# Nanobody mutations at the surface of a GNAT acetyltransferase

The target was a GNAT family acetyltransferase from Bacillota.

Target sequence: MTERIIDEELKLIPYYRNDEASLPWYQDLDVCKQVDNRDEPYDLDLLHAMYDYLSSHGDCYYIEYKGTLVGDVSLRDNAEVAIVVCKEYQNQHIGRRCVEDMLKLAKEKGMDTVKANIYSFNGQSRRMFEAVGFKKIDEEWYEYQSR

Starting nanobody, numbered sequentially along the chain: QVQLVETGGGLVQPGGSLRLSCTASGFTFSLYAMNWVRQAPGKGLEWLSGIDNGDGETYYADSVKGRFTISRDNAKNTLYLQMNSLQPDDTAVYFCAKQKPKSGVVMGSLSALDYWGQGTQVTVSS

Folding the sequences together gives this model.
């Protein structure tokens, strides 16, 4: 798995153990609520289990924006995409550009559809996925058709 | 609303077998990973097994690996746990639980489960 260049500001770096960068993202309770419907922060065991799963069942990347790691994005082997952008860097179109690149990766892998799970209370994420071209197919599921 | 209803619990002799069922409603069952968890008398919750959405991969805690088999029937919105070679230490209330639909789905973590059934009692005694 190699790094992906999205543009001059934005790269996707293949996952490697970097708890110092990543754990703080999952210590913010608003982030935890948005991505996981969780009212408690992650501890290291949960964080490692999450990244181990994403890396062993698909492609998992850190998001590097202007030289700083600001989140992660993954495409699972079952064609599910997921993204976390840390609170400080939200609302800068980082998520949209990363999801668009995951759709390119999905096409390279021959995936006809891509799905995302987005909680009903996460309106910000829902609007971003809709802007990329995903359509709601269930109460918490959105789908993009490659064709 | 999400509902999970476990059935199939009961009294069984040591070495015996039991099959638990969990009928789901209120969500699109096939889109979610599902799990079995138990709570023995006076003990905390113990994750036992999980199955990814669809016909996905299965996962087991070491304490039950080789004896328990998780499966699902998406057409019937039903999750199963086949329990063989039951021992007195398997006595517990057994819960069906729905996995949270999120980035970083984590098998084996109780915090990854958002909705639970009422539980069904399994008692292994001679």
């Amino acid at each position: 798995m190699t790094e992906r260049i999205i543009d001059e500001e934005l790269k996707l770096i293949p996952y490697y153990r970097n708890d110092e960068a990543s754990l703080p993202w999952y210590q913010d309770l608003d982030v935890c609520k948005q991505v996981d419907n969780r009212d408690e922060p992650y501890d290291l065991d949960l964080l490692h289990a999450m990244y181990d799963y994403l890396s062993s069942h698909g492609d998992c990347y850190y998001i590097e924006y202007k030289g700083t790691l600001v989140g992660d994005v993954s495409l699972r082997d079952n064609a599910e995409v997921a993204i976390v952008v840390c609170k400080e860097y939200q609302n800068q179109h980082i998520g949209r550009r990363c999801v668009e690149d995951m759709l390119k990766l999905a096409k390279e892998k021959g995936m006809d559809t891509v799905k995302a799970n987005i909680y009903s209370f996460n309106g910000q994420s829902r609007r971003m996925f809709e802007a990329v071209g995903f359509k709601k197919i269930d109460e918490e599921w959105y789908e993009y058709q490659s064709r | 609303q999400v509902q999970l209803v476990e059935t199939g619990g009961g009294l069984v002799q040591p070495g015996g077998s039991l099959r638990l069922s969990c009928t789901a409603s209120g969500f699109t069952f096939s889109l979610y990973a599902m799990n079995w968890v138990r709570q023995a008398p006076g003990k905390g919750l113990e994750w036992l097994s999980g199955i990814d959405n669809g016909d996905g991969e299965t996962y087991y805690a070491d304490s039950v690996k080789g004896r328990f088999t998780i499966s699902r029937d998406n057409a019937k919105n039903t999750l199963y746990l086949q329990m063989n070679s039951l021992q007195p230490d398997d006595t517990a209330v057994y819960f069906c639980a729905k996995q949270k639909p999120k980035s970083g789905v984590v098998m084996g973590s109780l915090s990854a489960l958002d909705y639970w059934g009422q539980g069904t009692q399994v008692t292994v005694s001679s």

Nothing here was measured experimentally; all structures and binding effects were computational predictions.

## CDR2 and the target's Tyr53

D52E was flagged for a predicted affinity gain and became the incumbent, the design against which the next mutant was compared. In the binder's CDR2, Asp52 had hydrogen-bonded to Tyr53 on a target helix. Glu52 kept that bond, while binder Lys102 lost its packing against target Asp36. Glutamate carries the same charge one methylene farther out, which may have eased the geometry, but the contacts alone did not explain the gain.

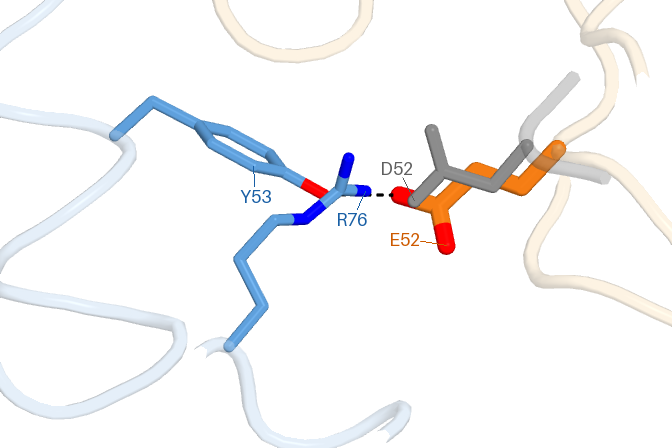
D52E beside target Tyr53 and Arg76, with the old side chain in gray, the new one in orange and target residues in blue. Each close-up shows one of several predicted models, with close polar atoms joined by dashes; the text goes by what most predictions agree on, which may be fewer bonds.

## CDR3 around the target's Asp36

With K100R, predicted affinity diminished versus the incumbent. The binder's Lys100 had hydrogen-bonded to the backbone of target Asp36. Arg100 reached the backbone of Asp36 and its neighbour Asn37, and binder Lys102 regained its packing on Asp36. Both lysine and arginine lay near the positive charge of target Arg38, and the bulkier arginine may have been harder to accommodate there despite its extra bond. Lys100 stayed.

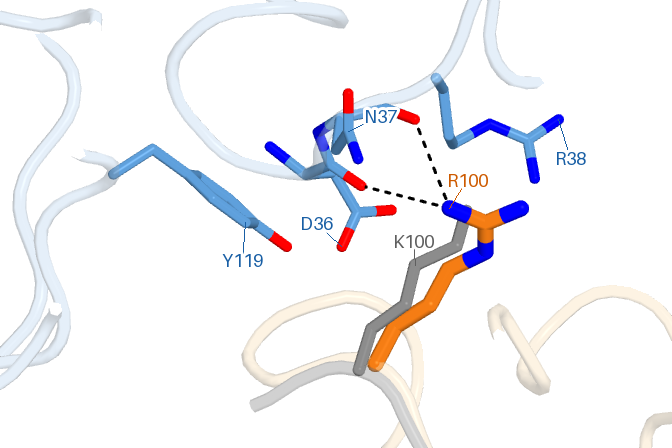
K100R with target Asp36, Asn37, Arg38 and Tyr119.

In the K102I mutant, the modelled interaction with the target was greatly strengthened, and the mutation was carried forward. The binder's Lys102 had rested against target Val35 and Ala82, nonpolar residues that offer nothing to a charge. Ile102 packed against target Asp36 and made a backbone hydrogen bond to target Arg76.

Hydrogen bonds also appeared from binder Glu57 to target His57, from binder Lys100 to the backbone of target Asn37, and from the backbone of binder Pro101 to target Tyr119. Removing a poorly matched charge plausibly let the wider interface settle.

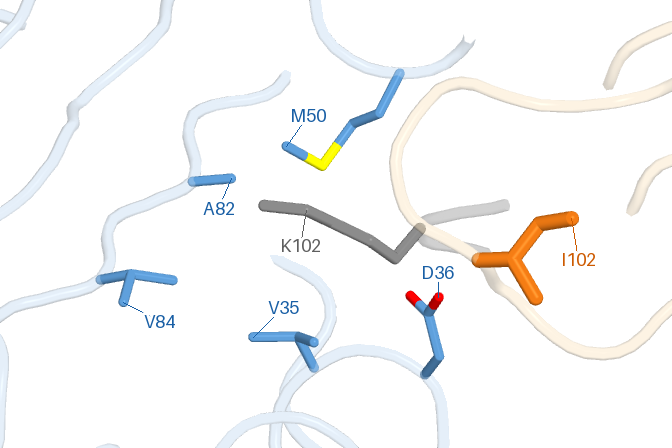
K102I among target Val35, Asp36, Met50, Ala82 and Val84.

## CDR1 on the target's strands

L31I was flagged for a large predicted affinity loss and was set aside. The binder's Leu31 had lain against Lys115, Asp138 and Trp141 on the target's strands. The mutant could not be placed on the target with confidence, so its contacts were unknown. Isoleucine branches closer to the backbone than leucine does, which suggested that shape mattered here as well as hydrophobicity.

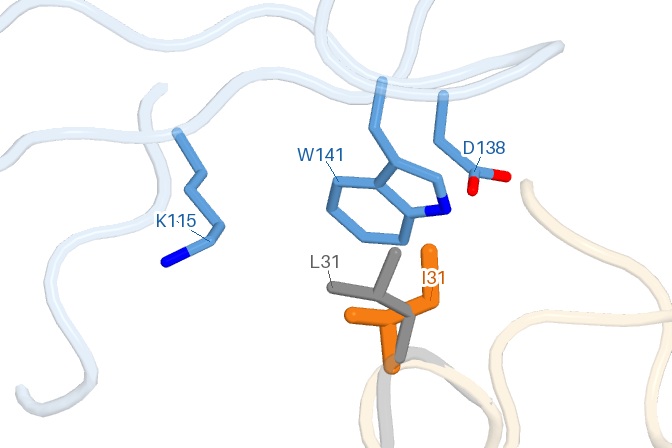
L31I laid onto the earlier design's pose, with target Lys115, Asp138 and Trp141.

## CDR3 near the target's Met50

With S103T, predicted affinity stayed about level with the incumbent, which kept its serine. The binder's Ser103 had hydrogen-bonded to target Asp36 through both backbone and side chain, and had packed against target Met50. Thr103 did the same. Threonine preserves the hydroxyl, and its added methyl group apparently found nothing useful to do.

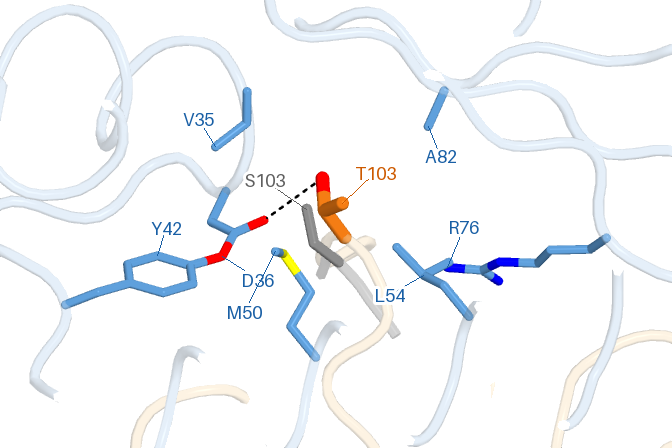
S103T with nearby target residues, including Val35, Asp36 and Met50.

In the S103K mutant, the computed interaction was strengthened, making it the new incumbent. The binder's Lys103 gave up serine's side-chain bond to target Asp36 but kept the backbone bond. It packed against target Val35, Met50, Leu54 and Ala82, hydrogen-bonded to target Tyr26 and formed a salt bridge with target Asp72. Lysine seemed to suit the site along its whole length, with nonpolar neighbours for its hydrocarbon stem and polar partners for its charged tip.

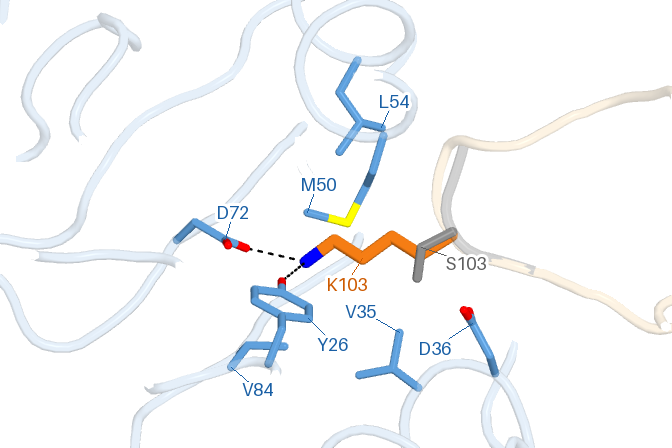
S103K among target Tyr26, Val35, Asp36, Met50, Leu54 and Asp72.

## Around the target's Arg76 and Glu80

E52V drew a flag for a predicted loss of affinity. In the incumbent, the binder's Glu52 by now packed against target Tyr53, hydrogen-bonded to it and formed a salt bridge with target Arg76. Val52 only grazed the tyrosine. A short nonpolar side chain could replace neither polar interaction, which probably accounted for the loss, and Glu52 was kept.

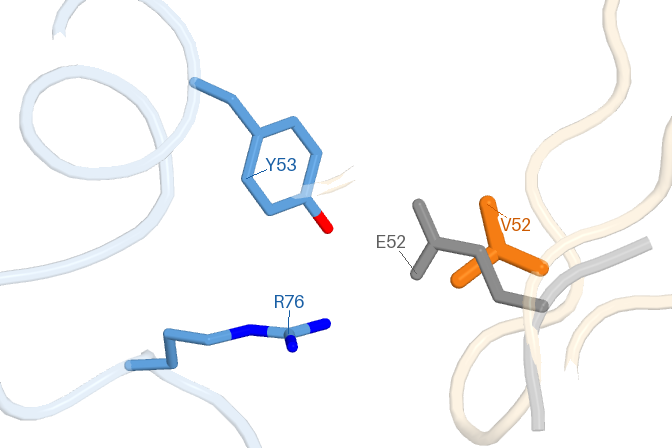
E52V beside target Tyr53 and Arg76.

P101H roughly retained the incumbent's predicted affinity and was not adopted. In CDR3, Pro101 had packed against target Asn117 and Tyr119, with a backbone hydrogen bond to the latter. His101 kept that bond, added one to target Glu80, and packed against target Glu80, Asn117 and Trp141. However, binder Asn53 lost its own bond to Glu80, and binder Leu31 came away from target Lys115. The gains and losses may have cancelled.

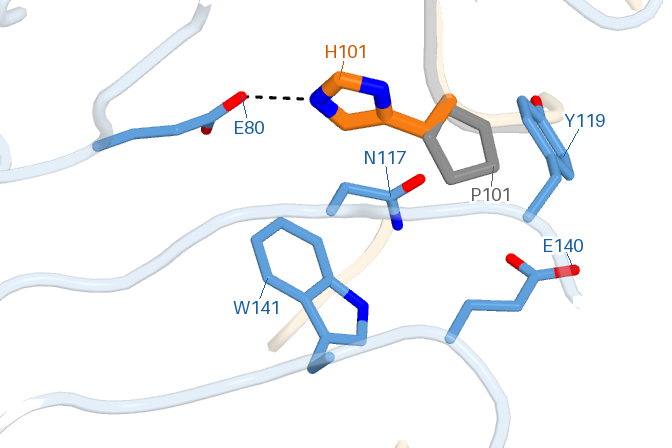
P101H with target Glu80, Asn117, Tyr119, Glu140 and Trp141.

In the N53Y mutant, the modelled interaction was weakened, so the asparagine remained. Asn53, in the binder's CDR2, had hydrogen-bonded to target Glu80. The tyrosine also bonded to Glu80, added a bond to target Asn78 and leaned on target Trp141, while binder Leu31 lost its packing against target Lys115. Fitting the large ring may have disturbed CDR1 by more than the new contacts were worth.

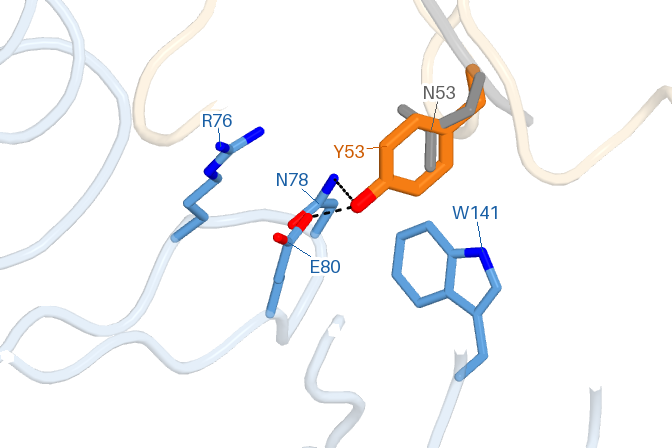
N53Y with target Arg76, Asn78, Glu80 and Trp141.

## CDR3 along the target's helices and loops

The flag on G104L was a predicted affinity loss, and the mutation was dropped. The binder's Gly104 had made only glancing contact with target Met50, Tyr53 and Leu54. Leu104 packed against target Leu46 and Met50 and gained a backbone hydrogen bond to target Asp36. These added contacts did not explain the result. One possibility was that the loop needed a backbone shape that glycine adopts more easily.

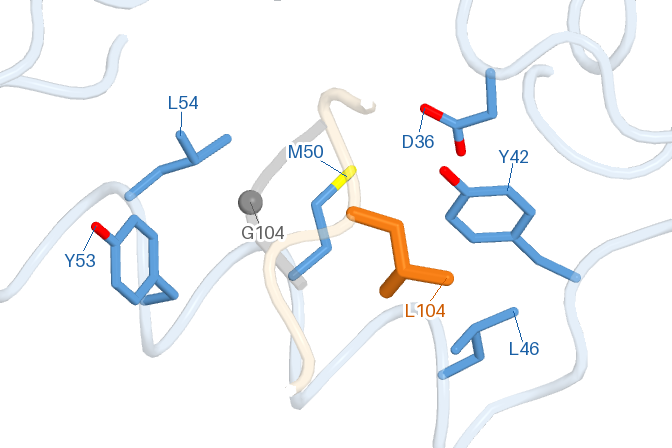
G104L near target Asp36, Leu46, Met50, Tyr53 and Leu54.

With K100Y, predicted affinity fell far below that of the incumbent. The binder's Lys100 had hydrogen-bonded to the backbone of target Asp36 and Asn37, whereas Tyr100 packed against target Asn37 and Tyr119. Binder Pro101 shifted its packing from Tyr119 to target Trp141, and binder Tyr32 gained packing on Trp141 but lost its bond to target Glu140. The ring thus appeared both to sacrifice hydrogen bonds and to unsettle its neighbours.

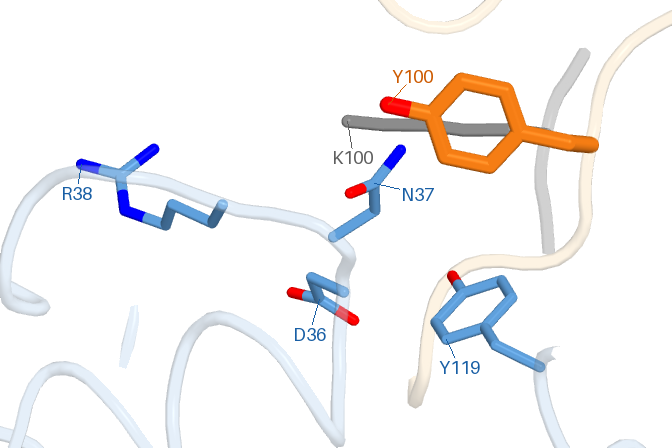
K100Y beside target Asp36, Asn37, Arg38 and Tyr119.

In the K103W mutant, the computed interaction was greatly weakened. The binder's Trp103 still touched target Val35 and Ala82 and kept the backbone bond to target Asp36. It lacked lysine's other links to the target: the salt bridge with Asp72, the hydrogen bond to Tyr26 and the packing against Met50 and Leu54. A broad, rigid ring probably could not follow the path of a slender charged chain, and Lys103 stayed.

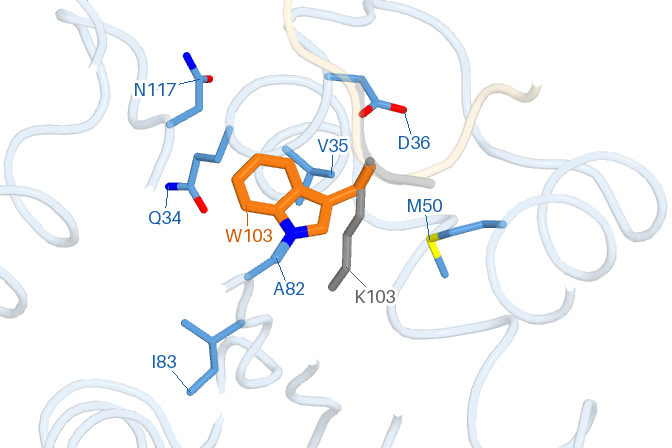
K103W with target residues including Val35, Asp36, Met50 and Ala82.

## The surface around the target's Trp141

Y32I was flagged for a large drop in predicted affinity. In the binder's CDR1, Tyr32 had hydrogen-bonded to target Glu140 and Trp141. Ile32, shorter and without a hydroxyl, scarcely reached the tryptophan. Binder Leu31 also lost its packing against target Asp138, and binder Asn53 its bond to target Glu80, suggesting that the tyrosine helped to position the residues around it.

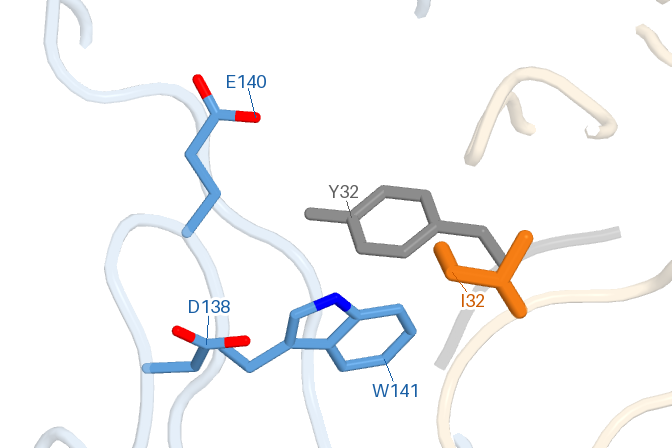
Y32I with target Asp138, Glu140 and Trp141.

With L31W, expected affinity diminished relative to the incumbent. The binder's Trp31 kept leucine's target partners, Lys115, Asp138 and Trp141, and added Ile137. Binder Tyr32 gained packing on Trp141, but binder Thr28 lost its hydrogen bond to Asp138, which may have outweighed the broader contact. Taken with L31I, this suggested that the site favored leucine's particular size and shape, and Leu31 was kept.

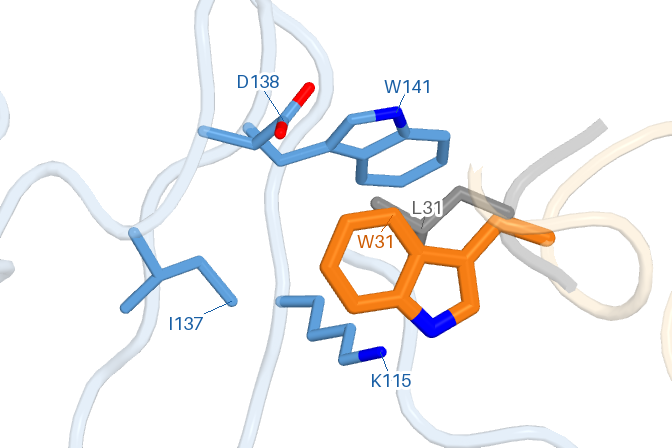
L31W against target Lys115, Ile137, Asp138 and Trp141.

In the P101Y mutant, the predicted interaction was essentially preserved, and the incumbent stood. The binder's Tyr101 kept proline's packing against target Asn117 and Tyr119 and the backbone bond to Tyr119. It also reached target Trp141, while binder Ile102 lost its packing against target Asp36. Proline, histidine and tyrosine all made the same backbone bond, which may explain why this position tolerated such different side chains.

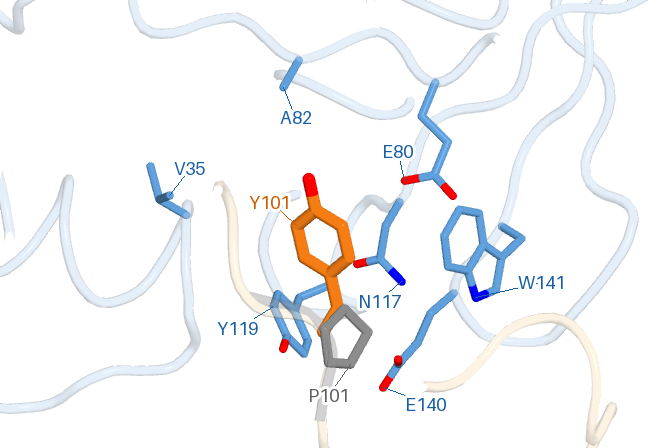
P101Y with target residues including Asn117, Tyr119 and Trp141.

The flag on Y32E was a large predicted loss of affinity. The binder's Glu32 hydrogen-bonded to target Trp141 and packed against it, but tyrosine's bond to target Glu140 was gone, as was the packing of binder Leu31 on target Asp138. Contact with the tryptophan alone seemed insufficient. Bringing a negative charge toward the acidic Asp138 and Glu140 may have added a further cost.

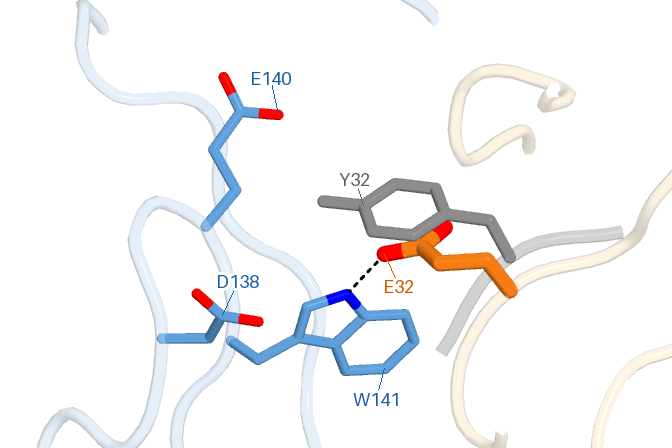
Y32E beside target Asp138, Glu140 and Trp141.

With Y32T, computed affinity diminished sharply versus the incumbent. The binder's Thr32 made no lasting contact with the target, so the bonds to target Glu140 and Trp141 disappeared, and binder Leu31 again came away from target Asp138. Threonine has a hydroxyl but holds it close to the backbone. Tyr32, which was retained, probably worked because its ring carried that group far enough to meet its partners.

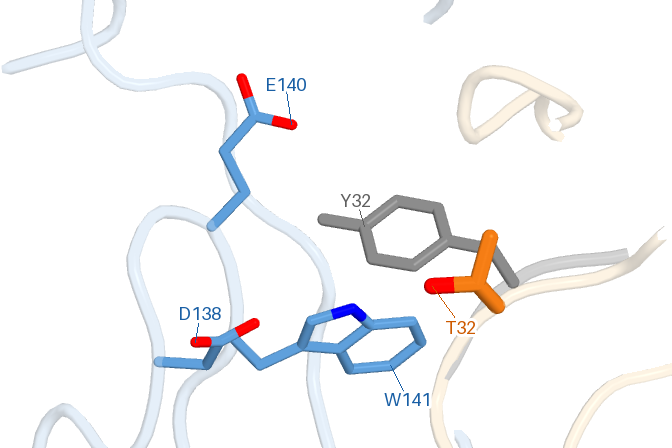
Y32T near target Asp138, Glu140 and Trp141.

## CDR3 between the target's Asn37 and Tyr119

In the K100T mutant, the modelled interaction was weakened, leaving the incumbent unchanged. The binder's Thr100 hydrogen-bonded to target Tyr119 in place of lysine's bonds to the backbone of target Asp36 and Asn37, which it was probably too short to reach. Since arginine had reached that backbone and still fared worse, lysine's advantage seemed to lie in combining length with a compact hydrogen-bonding tip.

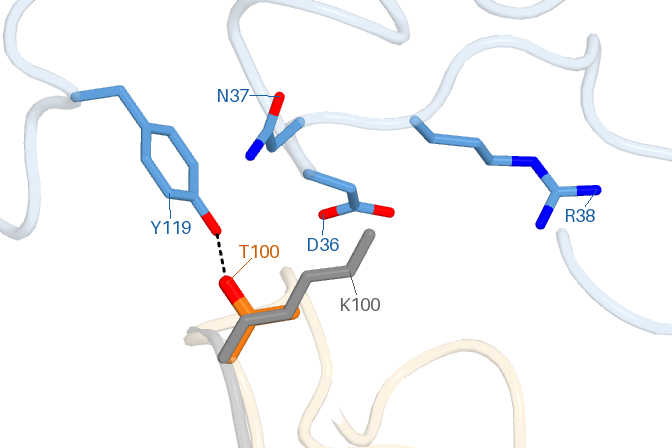
K100T with target Asp36, Asn37, Arg38 and Tyr119.

## The whole interface

The best design of the series carried D52E/K102I/S103K. It was predicted to bind far better than the starting nanobody, and its interface was modelled with confidence.

Final sequence: QVQLVETGGGLVQPGGSLRLSCTASGFTFSLYAMNWVRQAPGKGLEWLSGIENGDGETYYADSVKGRFTISRDNAKNTLYLQMNSLQPDDTAVYFCAKQKPIKGVVMGSLSALDYWGQGTQVTVSS

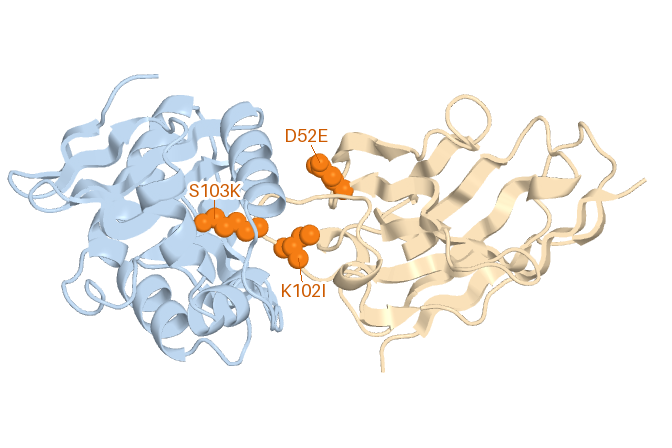
The final complex, with the target in pale blue, the binder in pale orange and side chains that differ from the start as orange spheres.

In CDR3, the predictions favored a long, flexible, positive side chain at position 103, where lysine passed nonpolar target residues to reach Tyr26 and Asp72. They favored hydrophobic isoleucine over lysine at 102, lysine at 100 for bonding to the backbone of target Asp36 and Asn37, and glycine over leucine at 104. Position 101 accepted each residue tried, always with its backbone bonded to target Tyr119.

In CDR1, they favored Leu31 against target Lys115, Asp138 and Trp141, and Tyr32 bonded to target Glu140 and Trp141. In CDR2, they favored acidic Glu52 by target Tyr53 and Arg76, and small, polar Asn53 by target Glu80. Binder Thr28 and Glu57 also supplied hydrogen bonds, though neither was varied.

The predictions weighed most heavily against replacing Tyr32, placing isoleucine at 31, or exchanging Lys100 or Lys103 for an aromatic ring. Extra bulk at binder positions 31, 53 and 104 added contacts yet lowered predicted affinity, so the models favored a match in reach, shape and charge over simply touching more of the target.